Engineer: The target is a bacterial phage metallopeptidase domain-containing protein: MASFKKNDLKVVSDALEIAEDATGNFYKFSLGQWKRHRYDVKTRSSFKPGEMNFSALAVLFKGMRMVEDFHPRTKDKDFYFICLQDHSILEVLERDRYLTLLPLLIYVFTHELVHIVRFCNFFQMFDASQKQRFEEEGIVHRTTFEILKDFSLPNLDYVLDSYRDHRMCEIVS

The starting nanobody, numbered sequentially along its chain, is: DVQLVESGGGLVQPGGSLRLSCAASESLFRLGIMAWYRQGPGEQRELVAVIFSSGSTYYADSVKGRFTISRDNAKNMVYLLMSNLRPEDTAVYYCNRLNSGPWGQGTQVTVSS

Modelled complex:
């Protein structure tokens, strides 16, 4: 089962930088504000049991970071993991020669970052009902398109067209 | 408000070279990802080259191997070294943050025999 190689991981880092910049500009973040949105990225080499998924390109997990506090008035802050599914991403690239890693990962990361921004700003609850999650995926999908539609990066338009009407099976869900 | 000023364009023969410069009014560290774009007569603006905060670079297929983007964070400068120029490289060249507006004046590059 394939996993990202060293050169792929370099592209992962570059794609994330673009996605953070694009998403931050959309939400009018100040420069560097992403450090306040608590998340991290995992690839297959760092997965724990249960983090593999064979039908999605990424899976968003909510984690808890415990802060020891003898006064219960302080809550742990939410922490999110974007688990990239190396095997699924590499399979998609192998099956469609017009897809390339950089623009595909920009789309995937932007989608997950929009979810995270919406969770962190209380637009949506992570443990929401199935109906609410379906509606949320629609909002996130459209927002991702709005963020990226005017990018001039080669092959990004192809990615957007390929996933424009992907409604019940988003890259992440 | 960030100011980006492009310079270094001109008239050059096919096969020639030019170095474009982009002066930023703000630290490149704070600006992040920088890019060069170009727009030919009657054409849409297209991405030419990208330089990431890491120093990684990306090039459009049409210029790969001929153009080199670089940055000097200490001088707040971004450069585009263009070699083996062709008539189809004729365009106004713009420097900007990746997919950001507004656009500056640009610098005209004309490749003509």
């Amino acid at each position: 089962m394939a996993s990202f190689k060293k050169n792929d991981l370099k592209v992962v880092s570059d794609a994330l930088e673009i996605a953070e910049d694009a998403t931050g500009n959309f939400y009018k973040f100040s420069l560097g504000q992403w450090k306040r949105h608590r998340y991290d990225v995992k690839t297959r080499s760092s997965f724990k049991p249960g983090e593999m998924n064979f039908s999605a390109l990424a899976v968003l997990f909510k984690g808890m970071r415990m802060v020891e506090d003898f006064h219960p008035r302080t809550k742990d802050k939410d922490f999110y993991f974007i688990c990239l599914q190396d095997h699924s991403i590499l399979e998609v690239l192998e099956r469609d020669r017009y897809l390339t890693l950089l623009p595909l990962l920009i789309y995937v990361f932007t989608h997950e970052l929009v979810h995270i921004v919406r969770f962190c700003n209380f637009f949506q609850m992570f443990d929401a009902s199935q109906k609410q999650r379906f509606e949320e995926e629609g909002i996130v999908h459209r927002t991702t398109f709005e963020i990226l539609k005017d990018f001039s990066l080669p092959n990004l338009d192809y990615v957007l067209d390929s996933y424009r009407d992907h409604r019940m099976c988003e890259i992440v869900s | 408000d960030v100011q980006l000023v492009e310079s270094g364009g001109g008239l050059v023969q096919p096969g020639g070279s030019l170095r474009l410069s982009c002066a930023a009014s703000e630290s490149l560290f704070r600006l992040g990802i920088m890019a060069w774009y170009r727009q030919g007569p009657g054409e849409q603006r297209e991405l030419v080259a990208v330089i990431f905060s890491s120093g990684s670079t990306y090039y459009a297929d049409s210029v790969k191997g001929r153009f080199t983007i670089s940055r000097d964070n200490a001088k707040n400068m971004v450069y585009l070294l263009m070699s083996n120029l062709r008539p189809e490289d004729t365009a106004v060249y713009y420097c900007n943050r990746l997919n950001s507006g507004p656009w500056g004046q640009g610098t005209q590059v004309t490749v003509s025999s």

Where do they meet?

Analyst: On target helices bearing Asp14, Glu17, Ile18 and Asp21, and a loop spanning Asp150 to Pro154. Every structure and binding outcome here is predicted, with no affinity measurements behind it.

Engineer: Would you expect phenylalanine 29 to serine with leucine 98 to proline to help engagement?

Analyst: No, predicted engagement seems unaffected, so the parent sequence stays. Neither residue at 29 holds a target contact. Pro98 keeps the leucine's packing on target Phe151 but loses Ile18.

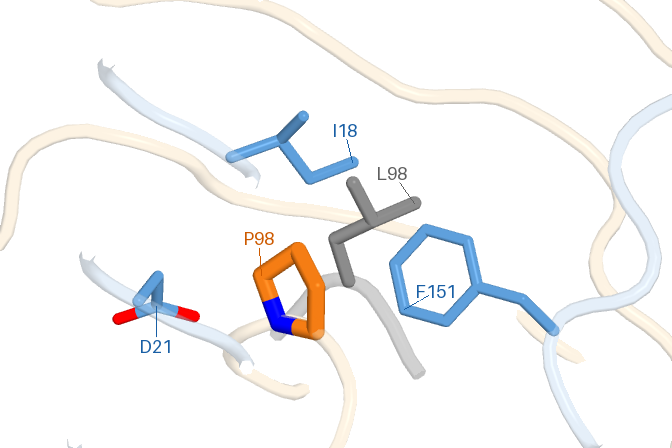
Leucine 98 to proline near Ile18, Asp21 and Phe151, with old side chains gray, new ones orange and target residues blue. In every panel, a dashed line is a polar contact in that particular model; the description keeps to bonds found in a majority of the models.

Engineer: Does serine 100 to arginine with glycine 101 to lysine improve complementarity?

Analyst: Yes, predicted binding improves, and this becomes the parent sequence. Neither old residue engages the target, nor does Lys101. Arg100 forms a salt bridge and backbone hydrogen bond with target Asp21 and rests against Asn25, suggesting that a long, positive side chain suits this acidic spot.

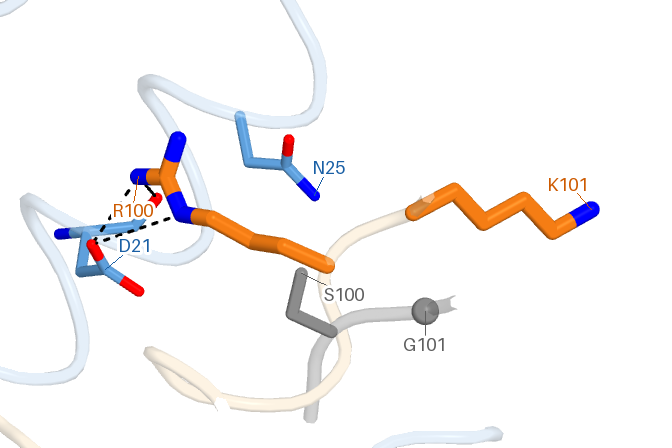
Serine 100 to arginine and glycine 101 to lysine, with target Asp21 and Asn25.

Engineer: With glutamate 26 to methionine, is predicted binding weaker or stronger?

Analyst: Probably neither; predicted binding is roughly equal, and the change is dropped. The glutamate only grazes target Leu31, so little seems lost when methionine makes no lasting contact.

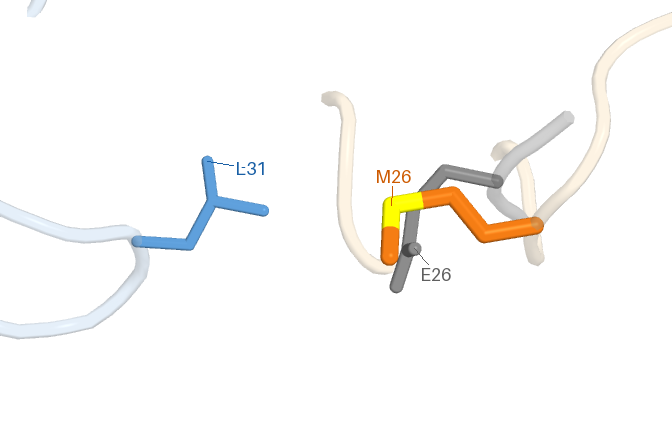
Glutamate 26 to methionine near target Leu31.

Engineer: Should glutamate 26 to aspartate with serine 54 to valine help engagement?

Analyst: No, it should hinder it severely, and no reliable complex is predicted. Valine cannot supply Ser54's hydrogen bond to target Asp14, a likelier cause than the change at peripheral 26.

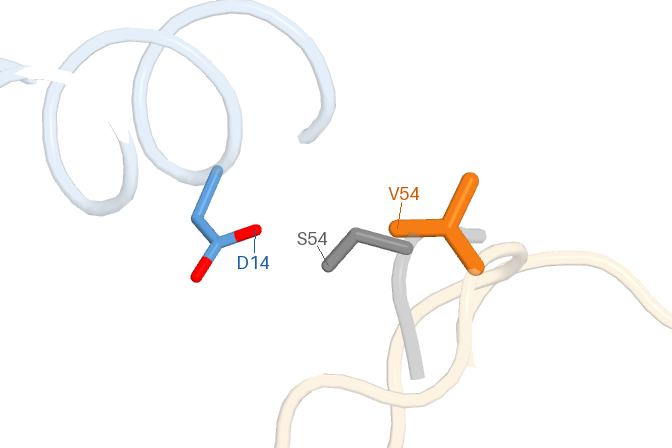
Serine 54 to valine near target Asp14.

Engineer: Do leucine 31 to phenylalanine and phenylalanine 52 to tyrosine improve the fit?

Analyst: No, predicted binding worsens greatly, leaving the placement uncertain. The nanobody's Leu31 only brushes the target's Leu31, while Phe52 lies against target Asp14 and Ile18. An added hydroxyl may fit poorly there, but either change could be responsible.

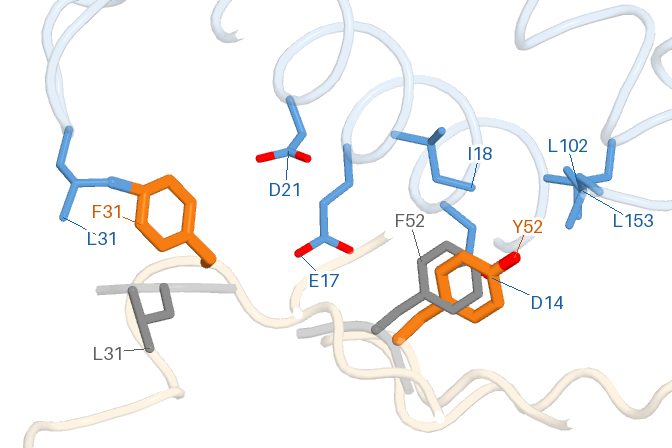
Leucine 31 to phenylalanine and phenylalanine 52 to tyrosine, with target Asp14, Ile18 and Leu31.

Engineer: Is the design with phenylalanine 52 to glutamate and serine 53 to lysine predicted to be weaker or stronger?

Analyst: Much weaker, most likely, with no dependable geometry predicted. Glutamate would put negative charge beside target Asp14, and lysine removes the hydroxyl with which Ser53 bonds to target Glu17.

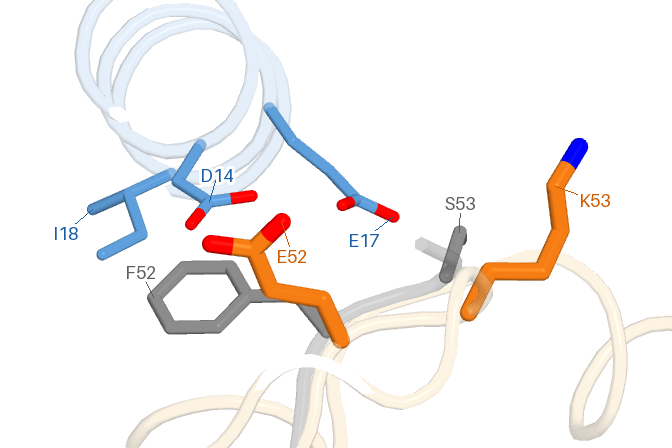
Phenylalanine 52 to glutamate and serine 53 to lysine, overlaid on the earlier pose with target Asp14, Glu17 and Ile18.

Engineer: Would you expect phenylalanine 52 to serine with tyrosine 58 to glutamate to help?

Analyst: No, it should hinder engagement badly, and the model finds no convincing arrangement. Both rings go, including Tyr58's against target Leu102, Leu153 and Pro154. Polar replacements presumably cover these hydrophobic surfaces poorly.

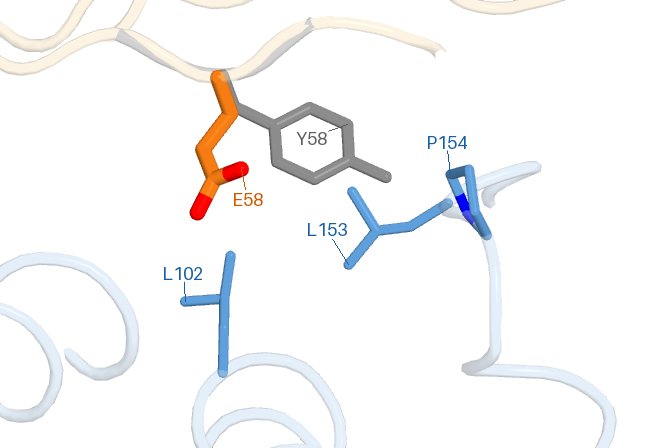
Tyrosine 58 to glutamate, overlaid on the earlier pose with target Leu102, Leu153 and Pro154.

Engineer: Does serine 54 to isoleucine improve complementarity?

Analyst: No, predicted binding worsens sharply, without a trustworthy pose. This change alone suffices. Like valine, isoleucine is branched and lacks a hydroxyl, so target Asp14 apparently needs a small hydrogen-bond donor here.

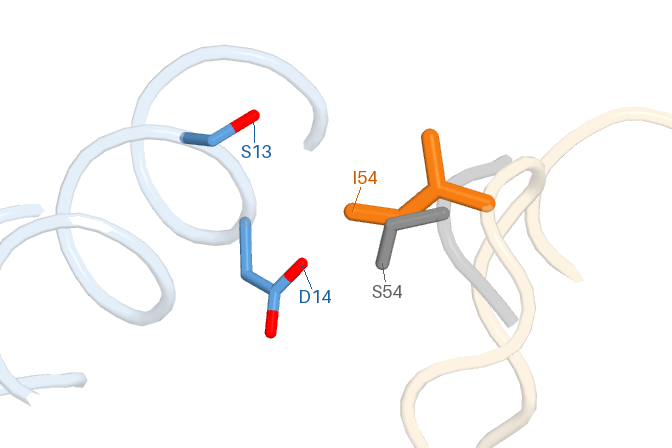
Serine 54 to isoleucine near target Ser13 and Asp14.

Engineer: Would serine 56 to tyrosine weaken or strengthen predicted binding?

Analyst: Weaken it greatly, most likely, and the modelled placement becomes unreliable. Ser56 also hydrogen-bonds to target Asp14. Tyrosine has a hydroxyl, but probably holds it too far out on a bulky ring.

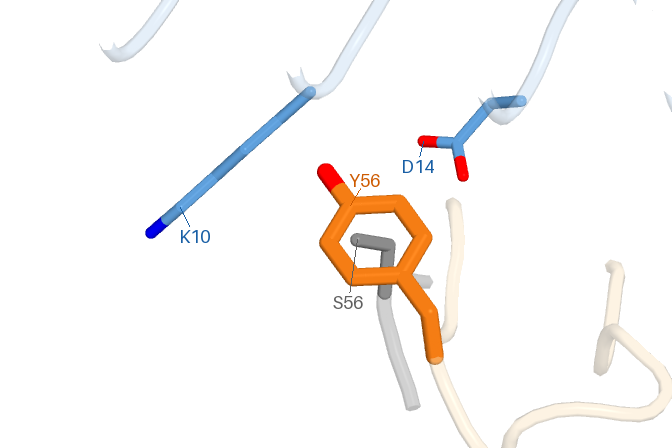
Serine 56 to tyrosine near target Lys10 and Asp14.

Engineer: Should serine 53 to glutamine with leucine 98 to glutamine help engagement?

Analyst: No, it should hinder it greatly, with no credible complex predicted. The pair lengthens target Glu17's partner and puts a polar amide by target Ile18 and Phe151. Either could hurt.

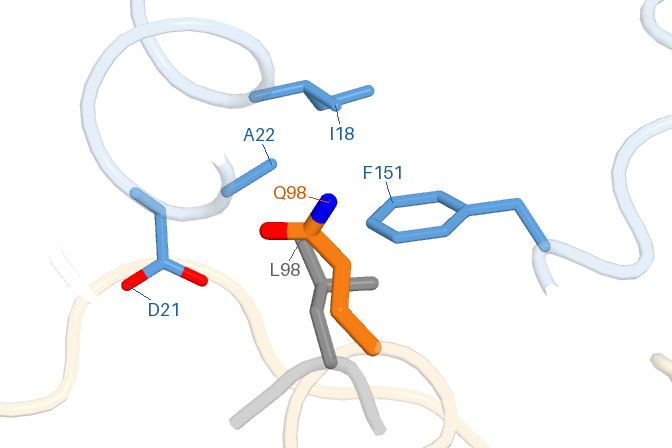
Leucine 98 to glutamine near target Ile18, Asp21 and Phe151.

Engineer: Do serine 53 to threonine and arginine 97 to threonine improve the fit?

Analyst: No, predicted binding worsens. Thr53 preserves both hydrogen bonds to target Glu17, but Arg97's salt bridge to target Asp21 disappears, and Arg100 loses its contacts too. That lost charge pairing is the likelier explanation.

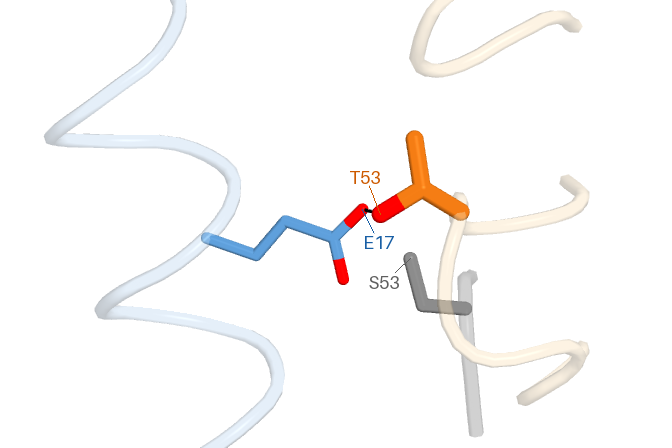
Serine 53 to threonine beside target Glu17.

Engineer: With phenylalanine 52 to arginine and arginine 97 to asparagine, is expected binding weaker or stronger?

Analyst: Far weaker, most likely, with no well-defined placement predicted. The design gives up both the ring against target Ile18 and a salt bridge to Asp21, and their costs cannot be separated.

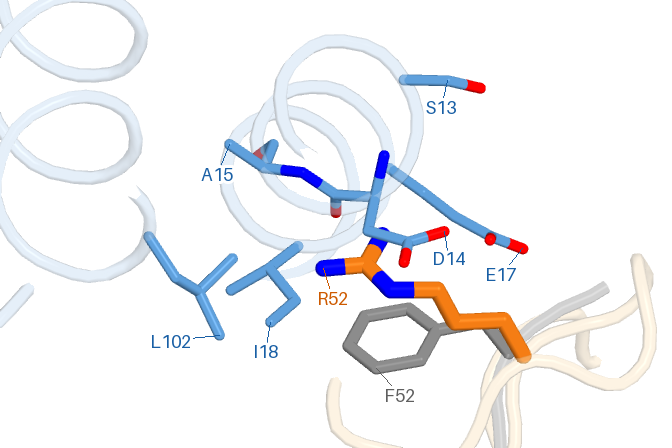
Phenylalanine 52 to arginine, overlaid on the earlier pose with target Asp14, Glu17 and Ile18.

Engineer: Would you expect glutamate 26 to valine with arginine 100 to tyrosine to help?

Analyst: No, it should hinder engagement. Neither new residue holds a contact, so Arg100's grip on target Asp21 and Asn25 is gone. The nanobody's Asn99 also trades its bond to target Asp150's backbone for packing on Phe151.

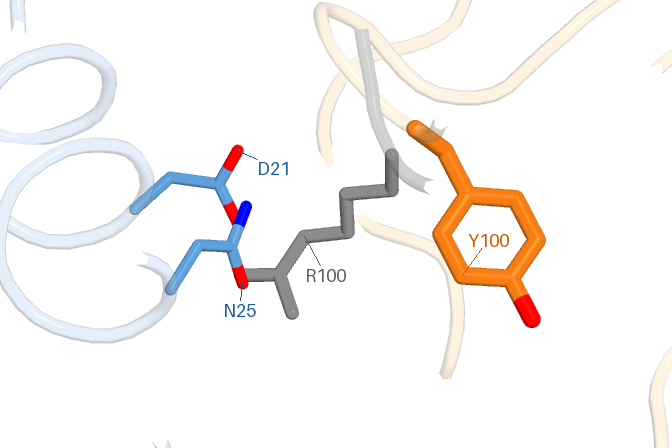
Arginine 100 to tyrosine near target Asp21 and Asn25.

Engineer: Does arginine 100 to asparagine improve complementarity?

Analyst: No, predicted binding worsens. The shorter, neutral side chain loses target Asp21 and Asn25. Since Lys101 is still present, this isolates the arginine's value.

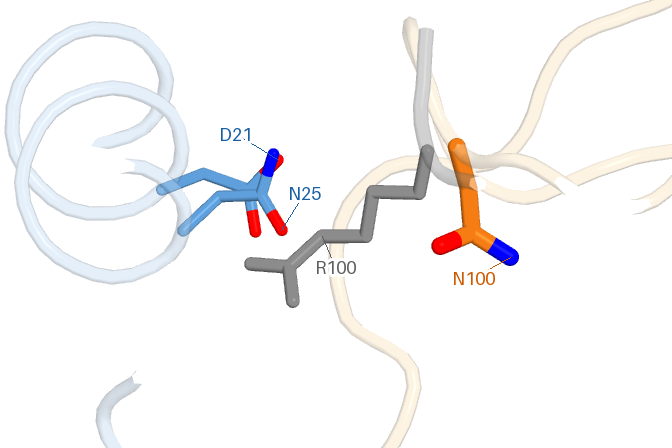
Arginine 100 to asparagine near target Asp21 and Asn25.

Engineer: Would serine 56 to glutamine make predicted binding weaker or stronger?

Analyst: Weaker, the predictions suggest. Glutamine keeps the hydrogen bond to target Asp14 and adds packing on Lys10, so the contacts don't explain it. Together with tyrosine, it suggests a preference for something small.

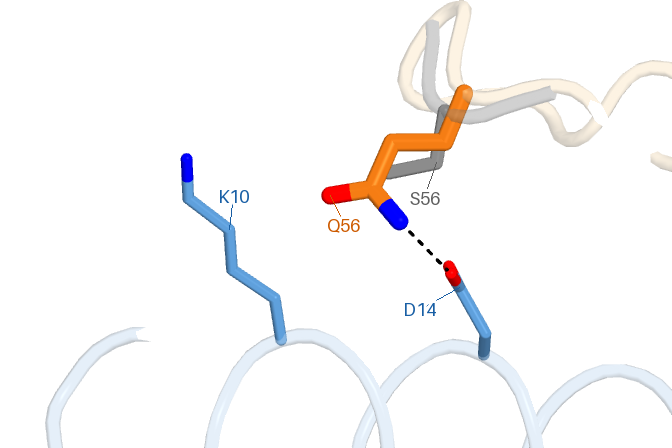
Serine 56 to glutamine near target Lys10 and Asp14.

Engineer: Should leucine 98 to phenylalanine help engagement?

Analyst: Yes, it should, and this becomes the parent sequence. Both residues meet target Ile18 and Phe151, but the ring plausibly fills that hydrophobic space better. The predicted gain comes despite losing Arg97's salt bridge and the bonds from Asn99 and Arg100 to the target's backbone.

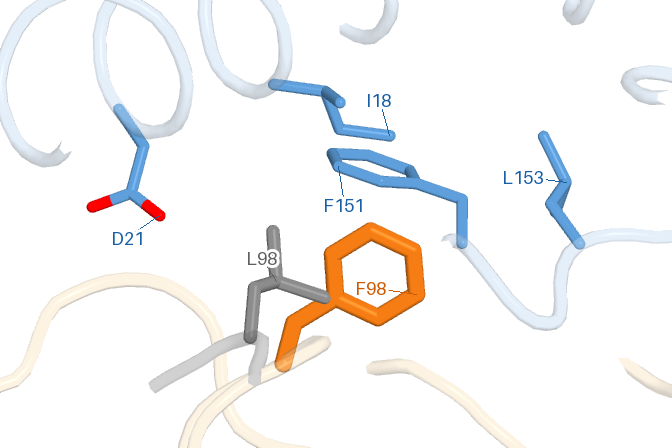
Leucine 98 to phenylalanine near target Ile18, Asp21 and Phe151.

Engineer: Do phenylalanine 29 to serine and isoleucine 33 to phenylalanine improve complementarity?

Analyst: Yes, predicted binding improves, and both enter the parent sequence. Phe33 keeps the isoleucine's packing on target Glu17 and Ile18, reaches Asp21, and adds a backbone hydrogen bond to Glu17. Framework Tyr37 and Leu47 now meet target Phe151. Position 29 still makes no steady contact, so Phe33 is the likelier contributor, though it is never tested alone.

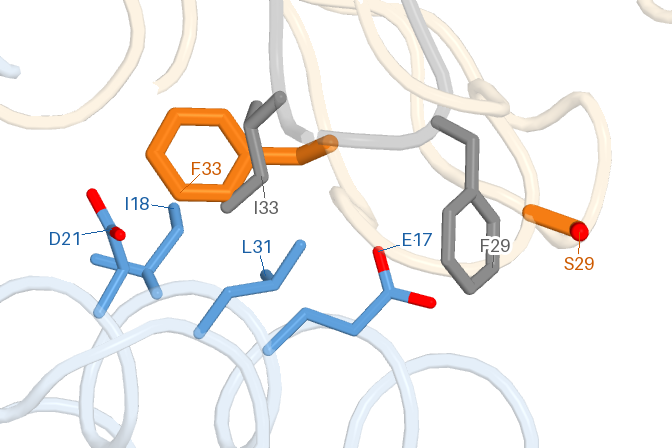
Isoleucine 33 to phenylalanine and phenylalanine 29 to serine, with target Glu17, Ile18, Asp21 and Leu31.

Engineer: Is the design with phenylalanine 52 to leucine and arginine 100 to isoleucine expected to be weaker or stronger?

Analyst: It is predicted to be much weaker. Leu52 keeps target Asp14 and Ile18 but exchanges Leu102 for Glu17. Ile100 loses Asp21 and scarcely reaches Asn25, and the framework contacts with target Phe151 vanish. Both changes may contribute.

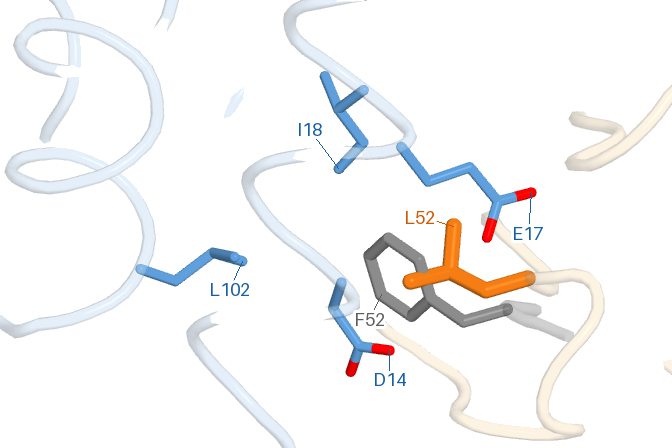
Phenylalanine 52 to leucine near target Asp14, Glu17, Ile18 and Leu102.

Engineer: Which design is best overall?

Analyst: The one carrying Ser29, Phe33, Phe98, Arg100 and Lys101: DVQLVESGGGLVQPGGSLRLSCAASESLSRLGFMAWYRQGPGEQRELVAVIFSSGSTYYADSVKGRFTISRDNAKNMVYLLMSNLRPEDTAVYYCNRFNRKPWGQGTQVTVSS

It is predicted to bind far better than the start, with a confidently modelled interface in which Arg97 again pairs with target Asp21.

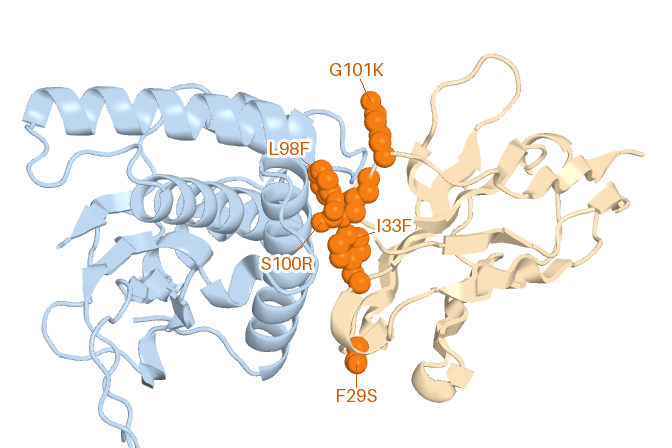
The final complex, with the target pale blue, the nanobody pale orange and changed side chains as orange spheres.

Engineer: What does this target want from a binder?

Analyst: The predictions favor aromatic rings around target Ile18, from Phe33, Phe52 and Phe98, the last also reaching target Ala22, Ile147, Leu148 and Phe151. Tyr37, Leu47 and Tyr58 cover the target's loop from Phe151 to Pro154. Its acidic residues want matched partners: serines at 54 and 56 for Asp14, a small hydroxyl side chain at 53 for Glu17, and arginines at 97 and 100 for Asp21.

The predictions argue against enlarging 54 or 56 and against giving up either arginine. Every design replacing Phe52 also fares far worse, though always alongside another change. Positions 26 and 29 appear more forgiving.